Interviewer: The target is a gamma-butyrobetaine hydroxylase-like N-terminal domain-containing protein from unclassified Chloroflexota.

Target sequence: MHADRGAGTLEIEWPDGHRTVYDAPTLRWLCPCASCRGEAGMPGWLDSNPTLTPEQTRLVDAVLVGSYALCPTWADGHHTGIYPFERLREACPCPEDVARRAAAAEGGRR

Starting nanobody, numbered sequentially like the target: QVQLVESGGGLVQVGGSLRLSCVVSGSVHLLLDLGWYRQAPGKRREMVADIYIGGTTDYAGSVKGRFTISRDNAKKTSYLQMNNVKPEDTGVYYCRLYNFETYWGQGTQVTVSS

Backbone model:
Amino acid sequence: MHADRGAGTLEIEWPDGHRTVYDAPTLRWLCPCASCRGEAGMPGWLDSNPTLTPEQTRLVDAVLVGSYALCPTWADGHHTGIYPFERLREACPCPEDVARRAAAAEGGRR
Amino acid sequence: QVQLVESGGGLVQVGGSLRLSCVVSGSVHLLLDLGWYRQAPGKRREMVADIYIGGTTDYAGSVKGRFTISRDNAKKTSYLQMNNVKPEDTGVYYCRLYNFETYWGQGTQVTVSS
Repeated sequence: MHADRGAGTLEIEWPDGHRTVYDAPTLRWLCPCASCRGEAGMPGWLDSNPTLTPEQTRLVDAVLVGSYALCPTWADGHHTGIYPFERLREACPCPEDVARRAAAAEGGRR
Repeated sequence: QVQLVESGGGLVQVGGSLRLSCVVSGSVHLLLDLGWYRQAPGKRREMVADIYIGGTTDYAGSVKGRFTISRDNAKKTSYLQMNNVKPEDTGVYYCRLYNFETYWGQGTQVTVSS
């Protein structure tokens, strides 16, 4: 897979040729780190559904963590989110993947 | 813990409009996909509209141009604006949330009268 930071976006090309594009605000909202999501029953900062600031949603850098994850750095200095590629692929916002997730939910319809 | 509460259902005349709301409450933090599904008597539950956290939408062909889905992430709410309703739109409308697990609301009845 190959990831590239664009003008306010993060683009990922997967081994099967699929492309995922995250705008920076969406990517920040997806941050999995303990400060944003909480741990051990404690609520995280994003649990309050805050309005994100421009600095909190401006992507400054993104580096690979081994072969399994991406770690963005934000203009507010936040850099603790380790985003597994599996999770980034599953959360892809494109219409095909939204439909795929909806189809997988059919098992819960009954 | 996690609850999806639909509102705005009811009786509406053919050609009229109705707005459904779904509020997500509980310990869920990431609202990845929000959607609306419906089930008419004797039919399977079918997708009406989906909206992803980044704003991308998808619609069933039977409602394109008539229904609009939107979301407010700060309020944990999705909306379905139903315009120019038809008798075929009658059914129970369910809100769906995906956040790596799938959650459903209990449904709200929409009845289109002639």

Designer: The structures and binding effects here are model predictions, so experiments might show something different.

Interviewer: The first step mutates the nanobody's His29 to Tyr, Leu32 to Arg and Phe100 to Ile. What happens?

Designer: Together they are expected to hurt. His29, in CDR1, hydrogen-bonds to target Asp47, while Leu32 and CDR3's Phe100 rest against target Ala91. The variant cannot be placed reliably, so its contacts are unknown.

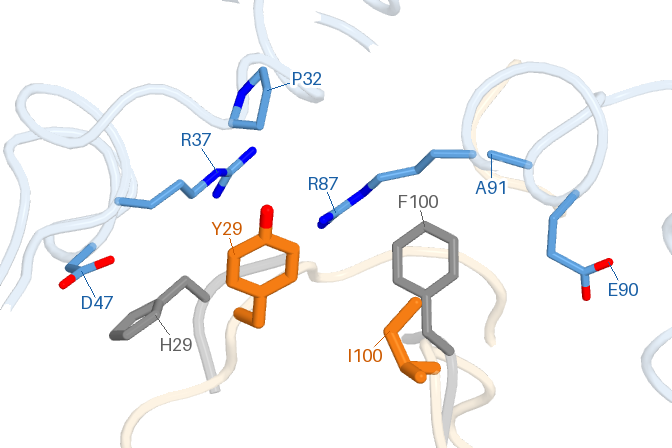
His29 to Tyr and Phe100 to Ile overlaid on the earlier pose near target Asp47 and Ala91, with old side chains gray, new ones orange and target residues blue. In every panel, a dashed line is a polar contact in that particular model; the discussion ignores those that don't recur across predictions.

Interviewer: What about Leu30 to Ala with Phe100 to Leu?

Designer: That is predicted to be roughly neutral. Ala30 still touches target Trp29 and Leu30, and trades contact with target Arg37 for a backbone hydrogen bond to Arg87. Leu100 only grazes the target. The nanobody shifts, and new contacts elsewhere may compensate. The starting sequence remains the working design.

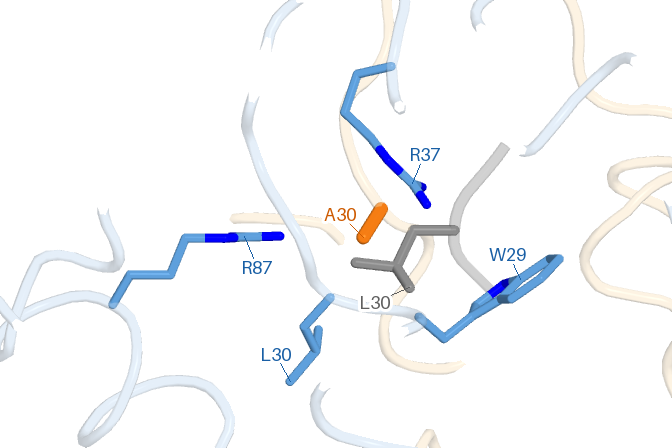
Leu30 to Ala beside target Trp29, Leu30, Arg37 and Arg87.

Interviewer: And Tyr52 to Asn with Tyr98 to Thr?

Designer: This is a poorer predicted binder, with no dependable pose. Tyr52, in CDR2, hydrogen-bonds to the backbone of target Ala91 and lies against Pro93 and Val98. Tyr98, in CDR3, hydrogen-bonds to target Glu90. Shorter side chains probably cannot reach as far.

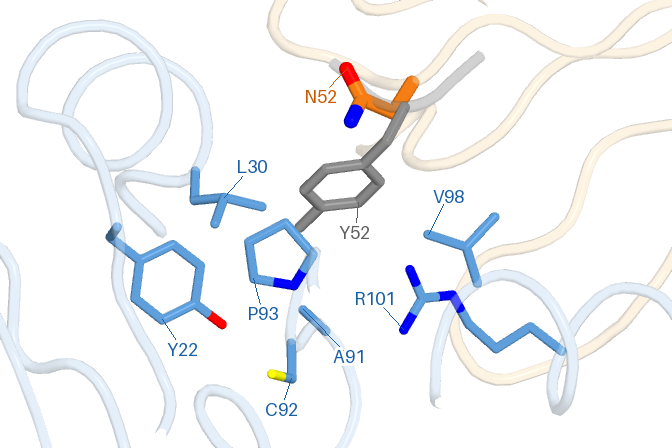
Tyr52 to Asn near target Ala91, Pro93 and Val98.

Interviewer: Next come His29 to Phe, Ile53 to Phe and Gly54 to Asn.

Designer: They are predicted to destabilize the complex, and its geometry becomes uncertain. Phe cannot make His29's side-chain hydrogen bond. Changes in CDR2 could also matter, since Ile53 sits against target Thr26 and Trp29, with Gly54 at the edge.

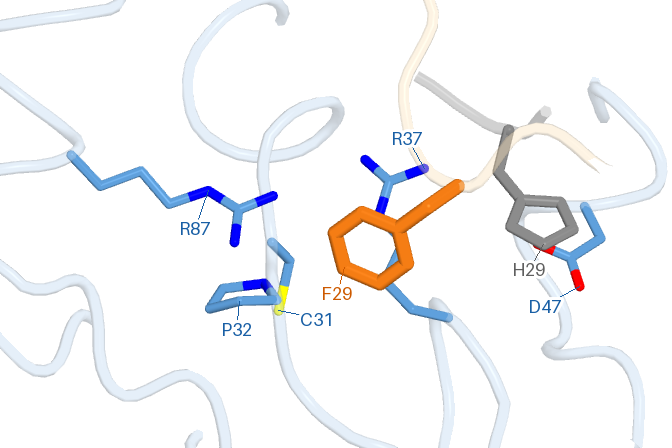
His29 to Phe overlaid on the earlier pose near target Arg37 and Asp47.

Interviewer: How do Thr56 to Leu, Tyr98 to Gln and Phe100 to Gln fare?

Designer: The set is predicted to be deleterious, with no clear placement. Thr56 only skims target Pro93, so I suspect the loss of the CDR3 rings, which lie against target Arg101, Arg87 and Glu90.

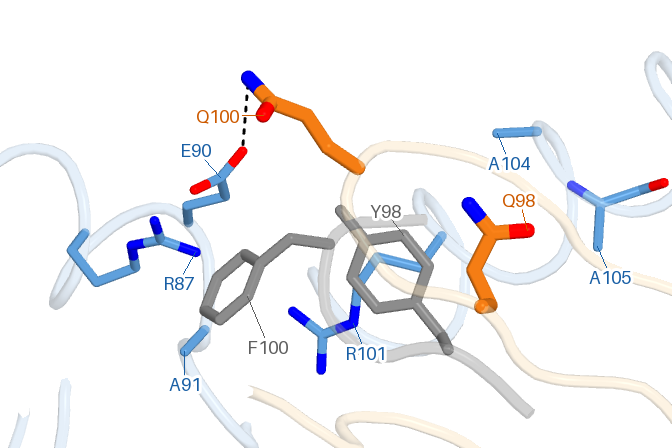
Tyr98 to Gln and Phe100 to Gln near target Arg87, Glu90 and Arg101.

Interviewer: Suppose we change Asp33 to Phe, Phe100 to Val and Thr102 to Ser.

Designer: That is expected to hurt. Asp33, in CDR1, forms a salt bridge with target Arg101, which Phe cannot do. Val and Ser also offer less surface, including where Thr102 meets target Ala105. No trustworthy pose emerges.

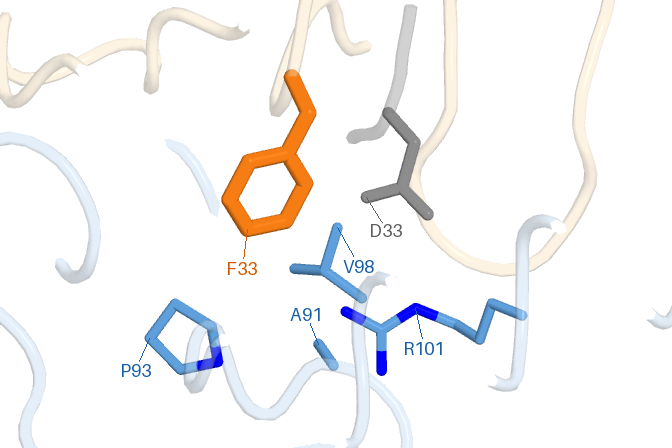
Asp33 to Phe near target Val98 and Arg101.

Interviewer: And Asp33 to Ser with Ile53 to Val?

Designer: The predicted binder is poorer, its position unresolved. Ser lacks the charge to pair with target Arg101, and Val has less bulk for target Trp29. Either could be responsible.

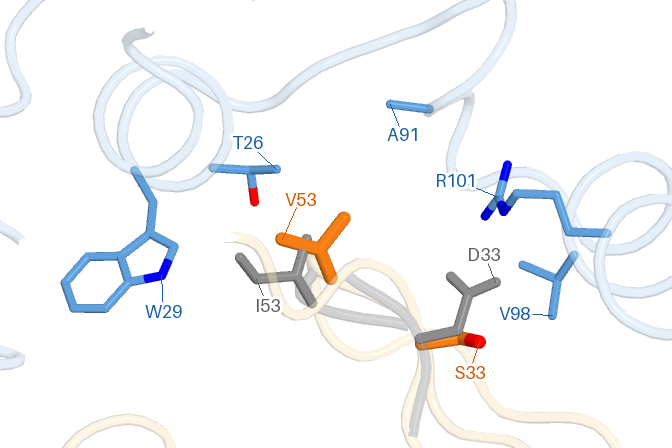
Ile53 to Val and Asp33 to Ser overlaid on the earlier pose near target Trp29 and Arg101.

Interviewer: What of Asp33 to Ala, Ile53 to Asp and Phe100 to Leu?

Designer: These are predicted to be deleterious, without a settled pose. Leu100 was tolerated earlier alongside Ala30, so suspicion falls on removing the partner of target Arg101 or putting a charge beside target Trp29.

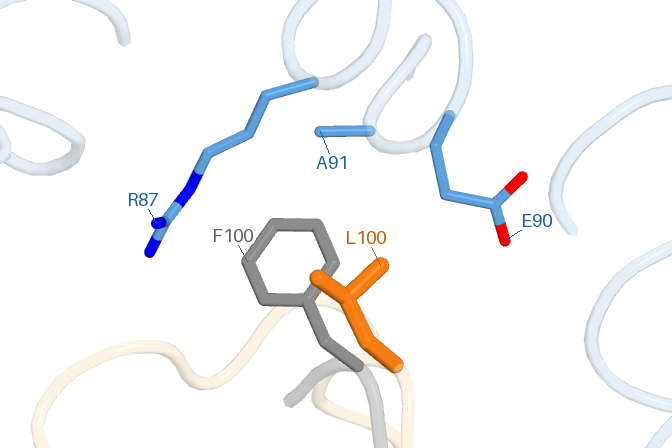
Phe100 to Leu overlaid on the earlier pose near target Arg87, Glu90 and Ala91.

Interviewer: Now Thr56 to Tyr, Tyr98 to Asp and Thr102 to Met.

Designer: The combination is predicted to destabilize the complex. Asp98 might be repelled by target Glu90, the tyrosine's hydrogen-bond partner, but with no reliable placement that is conjecture.

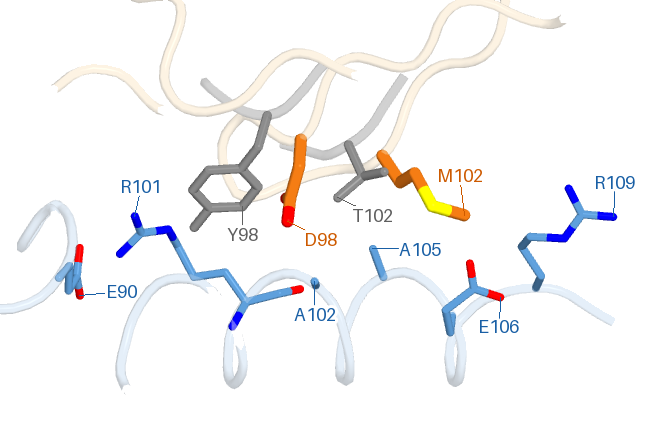
Tyr98 to Asp and Thr102 to Met near target Glu90, Arg101 and Ala105.

Interviewer: What happens with Ser27 to Asn, Leu30 to Asp and Ile53 to Phe?

Designer: They are expected to help, and all three enter the working design. Ser27 had no steady contact, whereas Asn27 hydrogen-bonds to the backbone of target Met42 and touches Pro43. Asp30 exchanges nonpolar packing for salt bridges with target Arg37 and Arg87. Phe53 keeps the contacts with target Thr26 and Trp29, so it may have been blameless in its earlier combination. Framework Tyr37 also gains contacts, and no mutation can take sole credit.

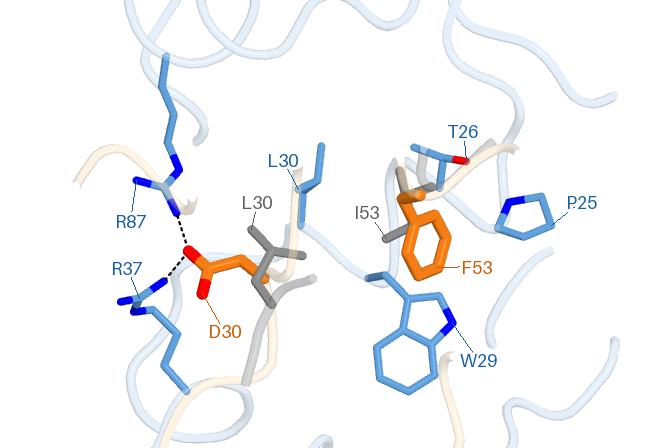
Leu30 to Asp and Ile53 to Phe beside target Thr26, Trp29, Arg37 and Arg87.

Interviewer: From there, what about Asn27 to Met, Val28 to His and Leu32 to Ile?

Designer: That is a much poorer predicted binder, which the model cannot position. Met lacks Asn27's polar amide, His adds bulk near target Asp47, and Ile changes the shape facing target Ala91. Their effects cannot be separated.

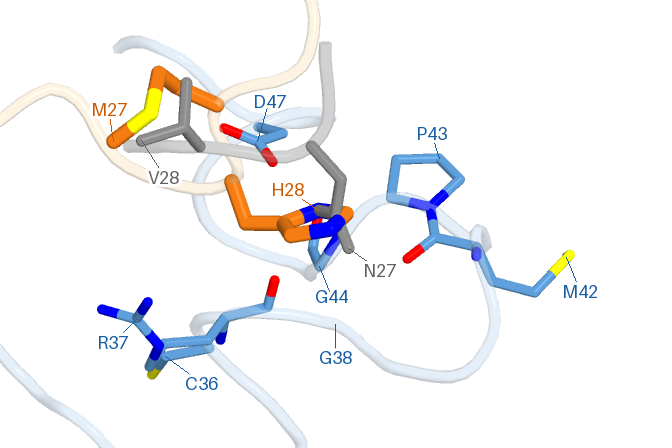
Asn27 to Met and Val28 to His overlaid on the earlier pose near target Met42, Pro43 and Asp47.

Interviewer: And His29 to Ile, Phe53 to Ile and Tyr98 to Leu?

Designer: They are expected to hurt badly, leaving the pose undetermined. In the working design, His29 hydrogen-bonds to the backbone of target Trp29 and Cys31. Ile has no polar side chain for that, nor does Leu98 for target Glu90. Ile53 merely restores the starting residue.

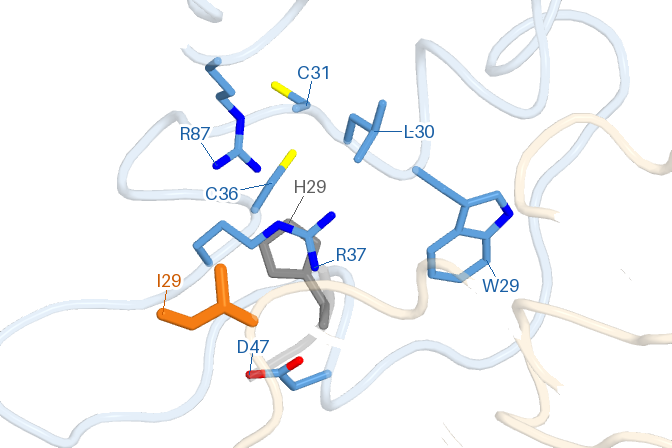
His29 to Ile near target Trp29, Cys31 and Asp47.

Interviewer: How about Phe53 to Tyr with Tyr98 to Glu?

Designer: The pair is predicted to be strongly deleterious, with no credible pose. Glu98 could bring like charges together at target Glu90, though the added hydroxyl near target Trp29 may also fit poorly.

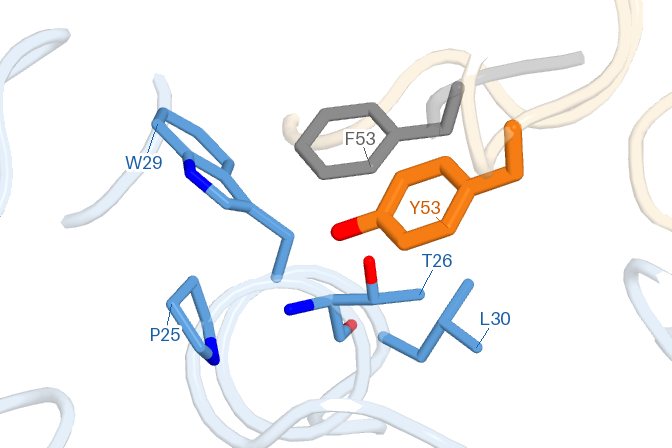
Phe53 to Tyr overlaid on the earlier pose near target Thr26 and Trp29.

Interviewer: Then Val28 to Lys with Tyr98 to Thr?

Designer: Predicted binding is far poorer, and placement is unclear. Val28 hardly meets target Asp47, and Lys offers an opposite charge. Thr98 keeps a hydroxyl but probably lacks the reach for target Glu90 and the ring to cover Arg101.

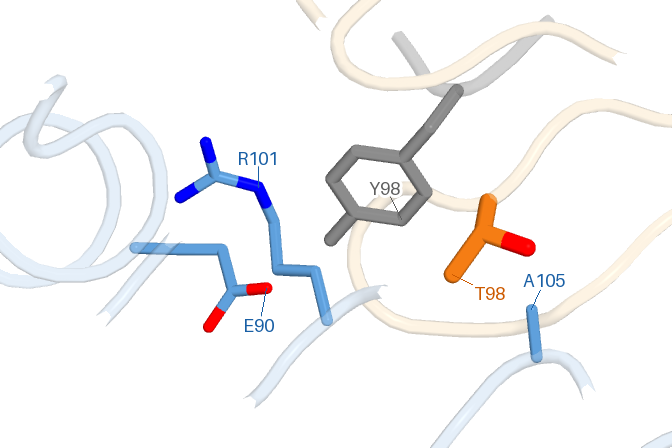
Tyr98 to Thr near target Glu90 and Arg101.

Interviewer: What do Gly26 to Ala, Arg96 to Ile and Tyr98 to His do?

Designer: They are predicted to destabilize the complex greatly, and no firm pose results. Gly26 is peripheral, but Ile cannot reproduce Arg96's hydrogen bond to the backbone of target Arg101. His98, although aromatic, is shorter than Tyr and may miss target Glu90.

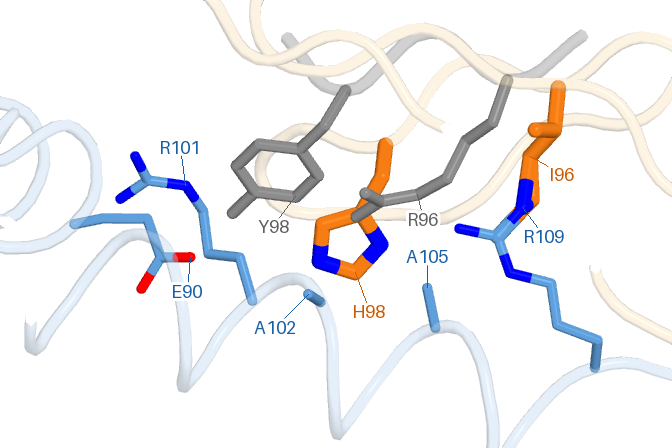
Tyr98 to His and Arg96 to Ile near target Glu90, Arg101 and Ala105.

Interviewer: What follows from Asp30 to Phe with Asp33 to Glu?

Designer: This is a far better predicted binder and becomes the working design. Phe30 gives up the salt bridges to lie against target Trp29, Leu30 and Arg37, while Glu33 retains the bridge to target Arg101. Binder Tyr52 and Phe100 also gain contacts. Covering the nonpolar patch may outweigh charge pairing, or Glu's extra length may suit the arginine.

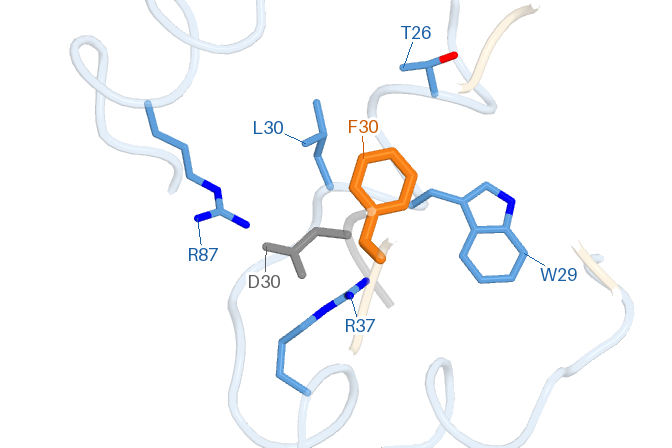
Asp30 to Phe beside target Trp29, Leu30, Arg37 and Arg87.

Interviewer: And Asn27 to Ser, Phe30 to Pro and Leu32 to Ile?

Designer: They are predicted to be beneficial, and are kept. Asn27 was by now only brushing the target, as Ser27 does. Pro30 touches just target Leu30, and Ile32 moves from target Ala91 to that same leucine. Binder His29 gains a hydrogen bond to the backbone of target Trp29 but loses contact with Asp47. These exchanges do not clearly explain the gain, though proline may steady CDR1.

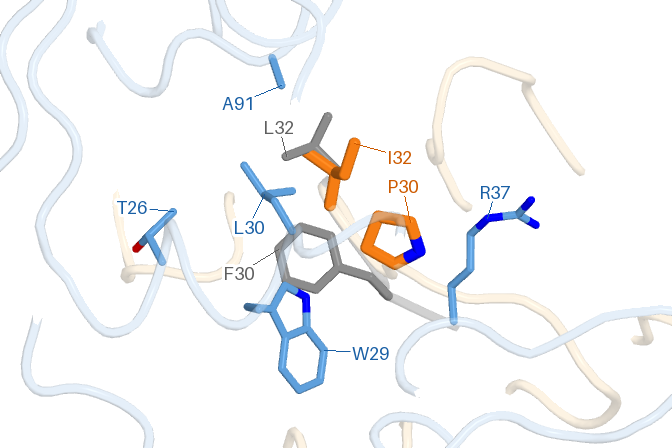
Phe30 to Pro and Leu32 to Ile near target Trp29, Leu30 and Ala91.

Interviewer: Which design is best overall?

Designer: That last one, a far better predicted binder than the start, with a confidently modelled interface. Its net changes are Leu30 to Pro, Leu32 to Ile, Asp33 to Glu and Ile53 to Phe.

Final sequence: QVQLVESGGGLVQVGGSLRLSCVVSGSVHPLIELGWYRQAPGKRREMVADIYFGGTTDYAGSVKGRFTISRDNAKKTSYLQMNNVKPEDTGVYYCRLYNFETYWGQGTQVTVSS

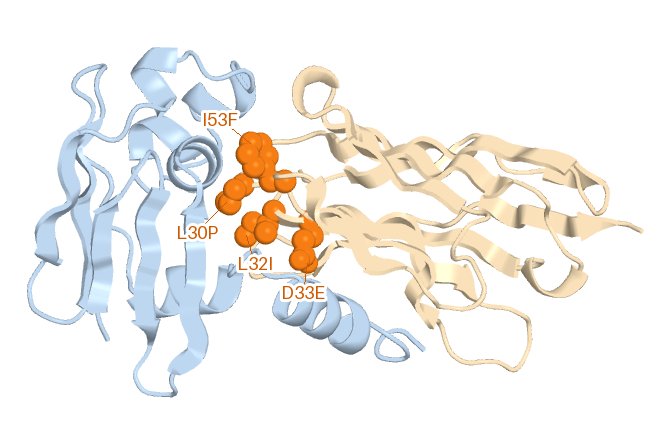
The final complex, with the target pale blue, the binder pale orange and side chains differing from the start as orange spheres.

Interviewer: So what does this target want from a binder?

Designer: The predictions favor an acid at binder position 33 for target Arg101, Tyr98 for target Glu90, Tyr52 for target Ala91, and His29 for the backbone around target Trp29. They favor nonpolar residues at 30, 32 and 53 against the target's Trp29 and Leu30 patch, although position 30 accepts varied chemistry. Phe100 covers target Arg87, Glu90 and Ala91, while framework Tyr37, Arg45 and Met47 meet the target from Ala102 to Gly108.

They disfavor removing the charge at 33 or replacing His29 or Tyr98, with weaker evidence against shortening Tyr52. Because mutations always come in groups, these preferences remain inferences.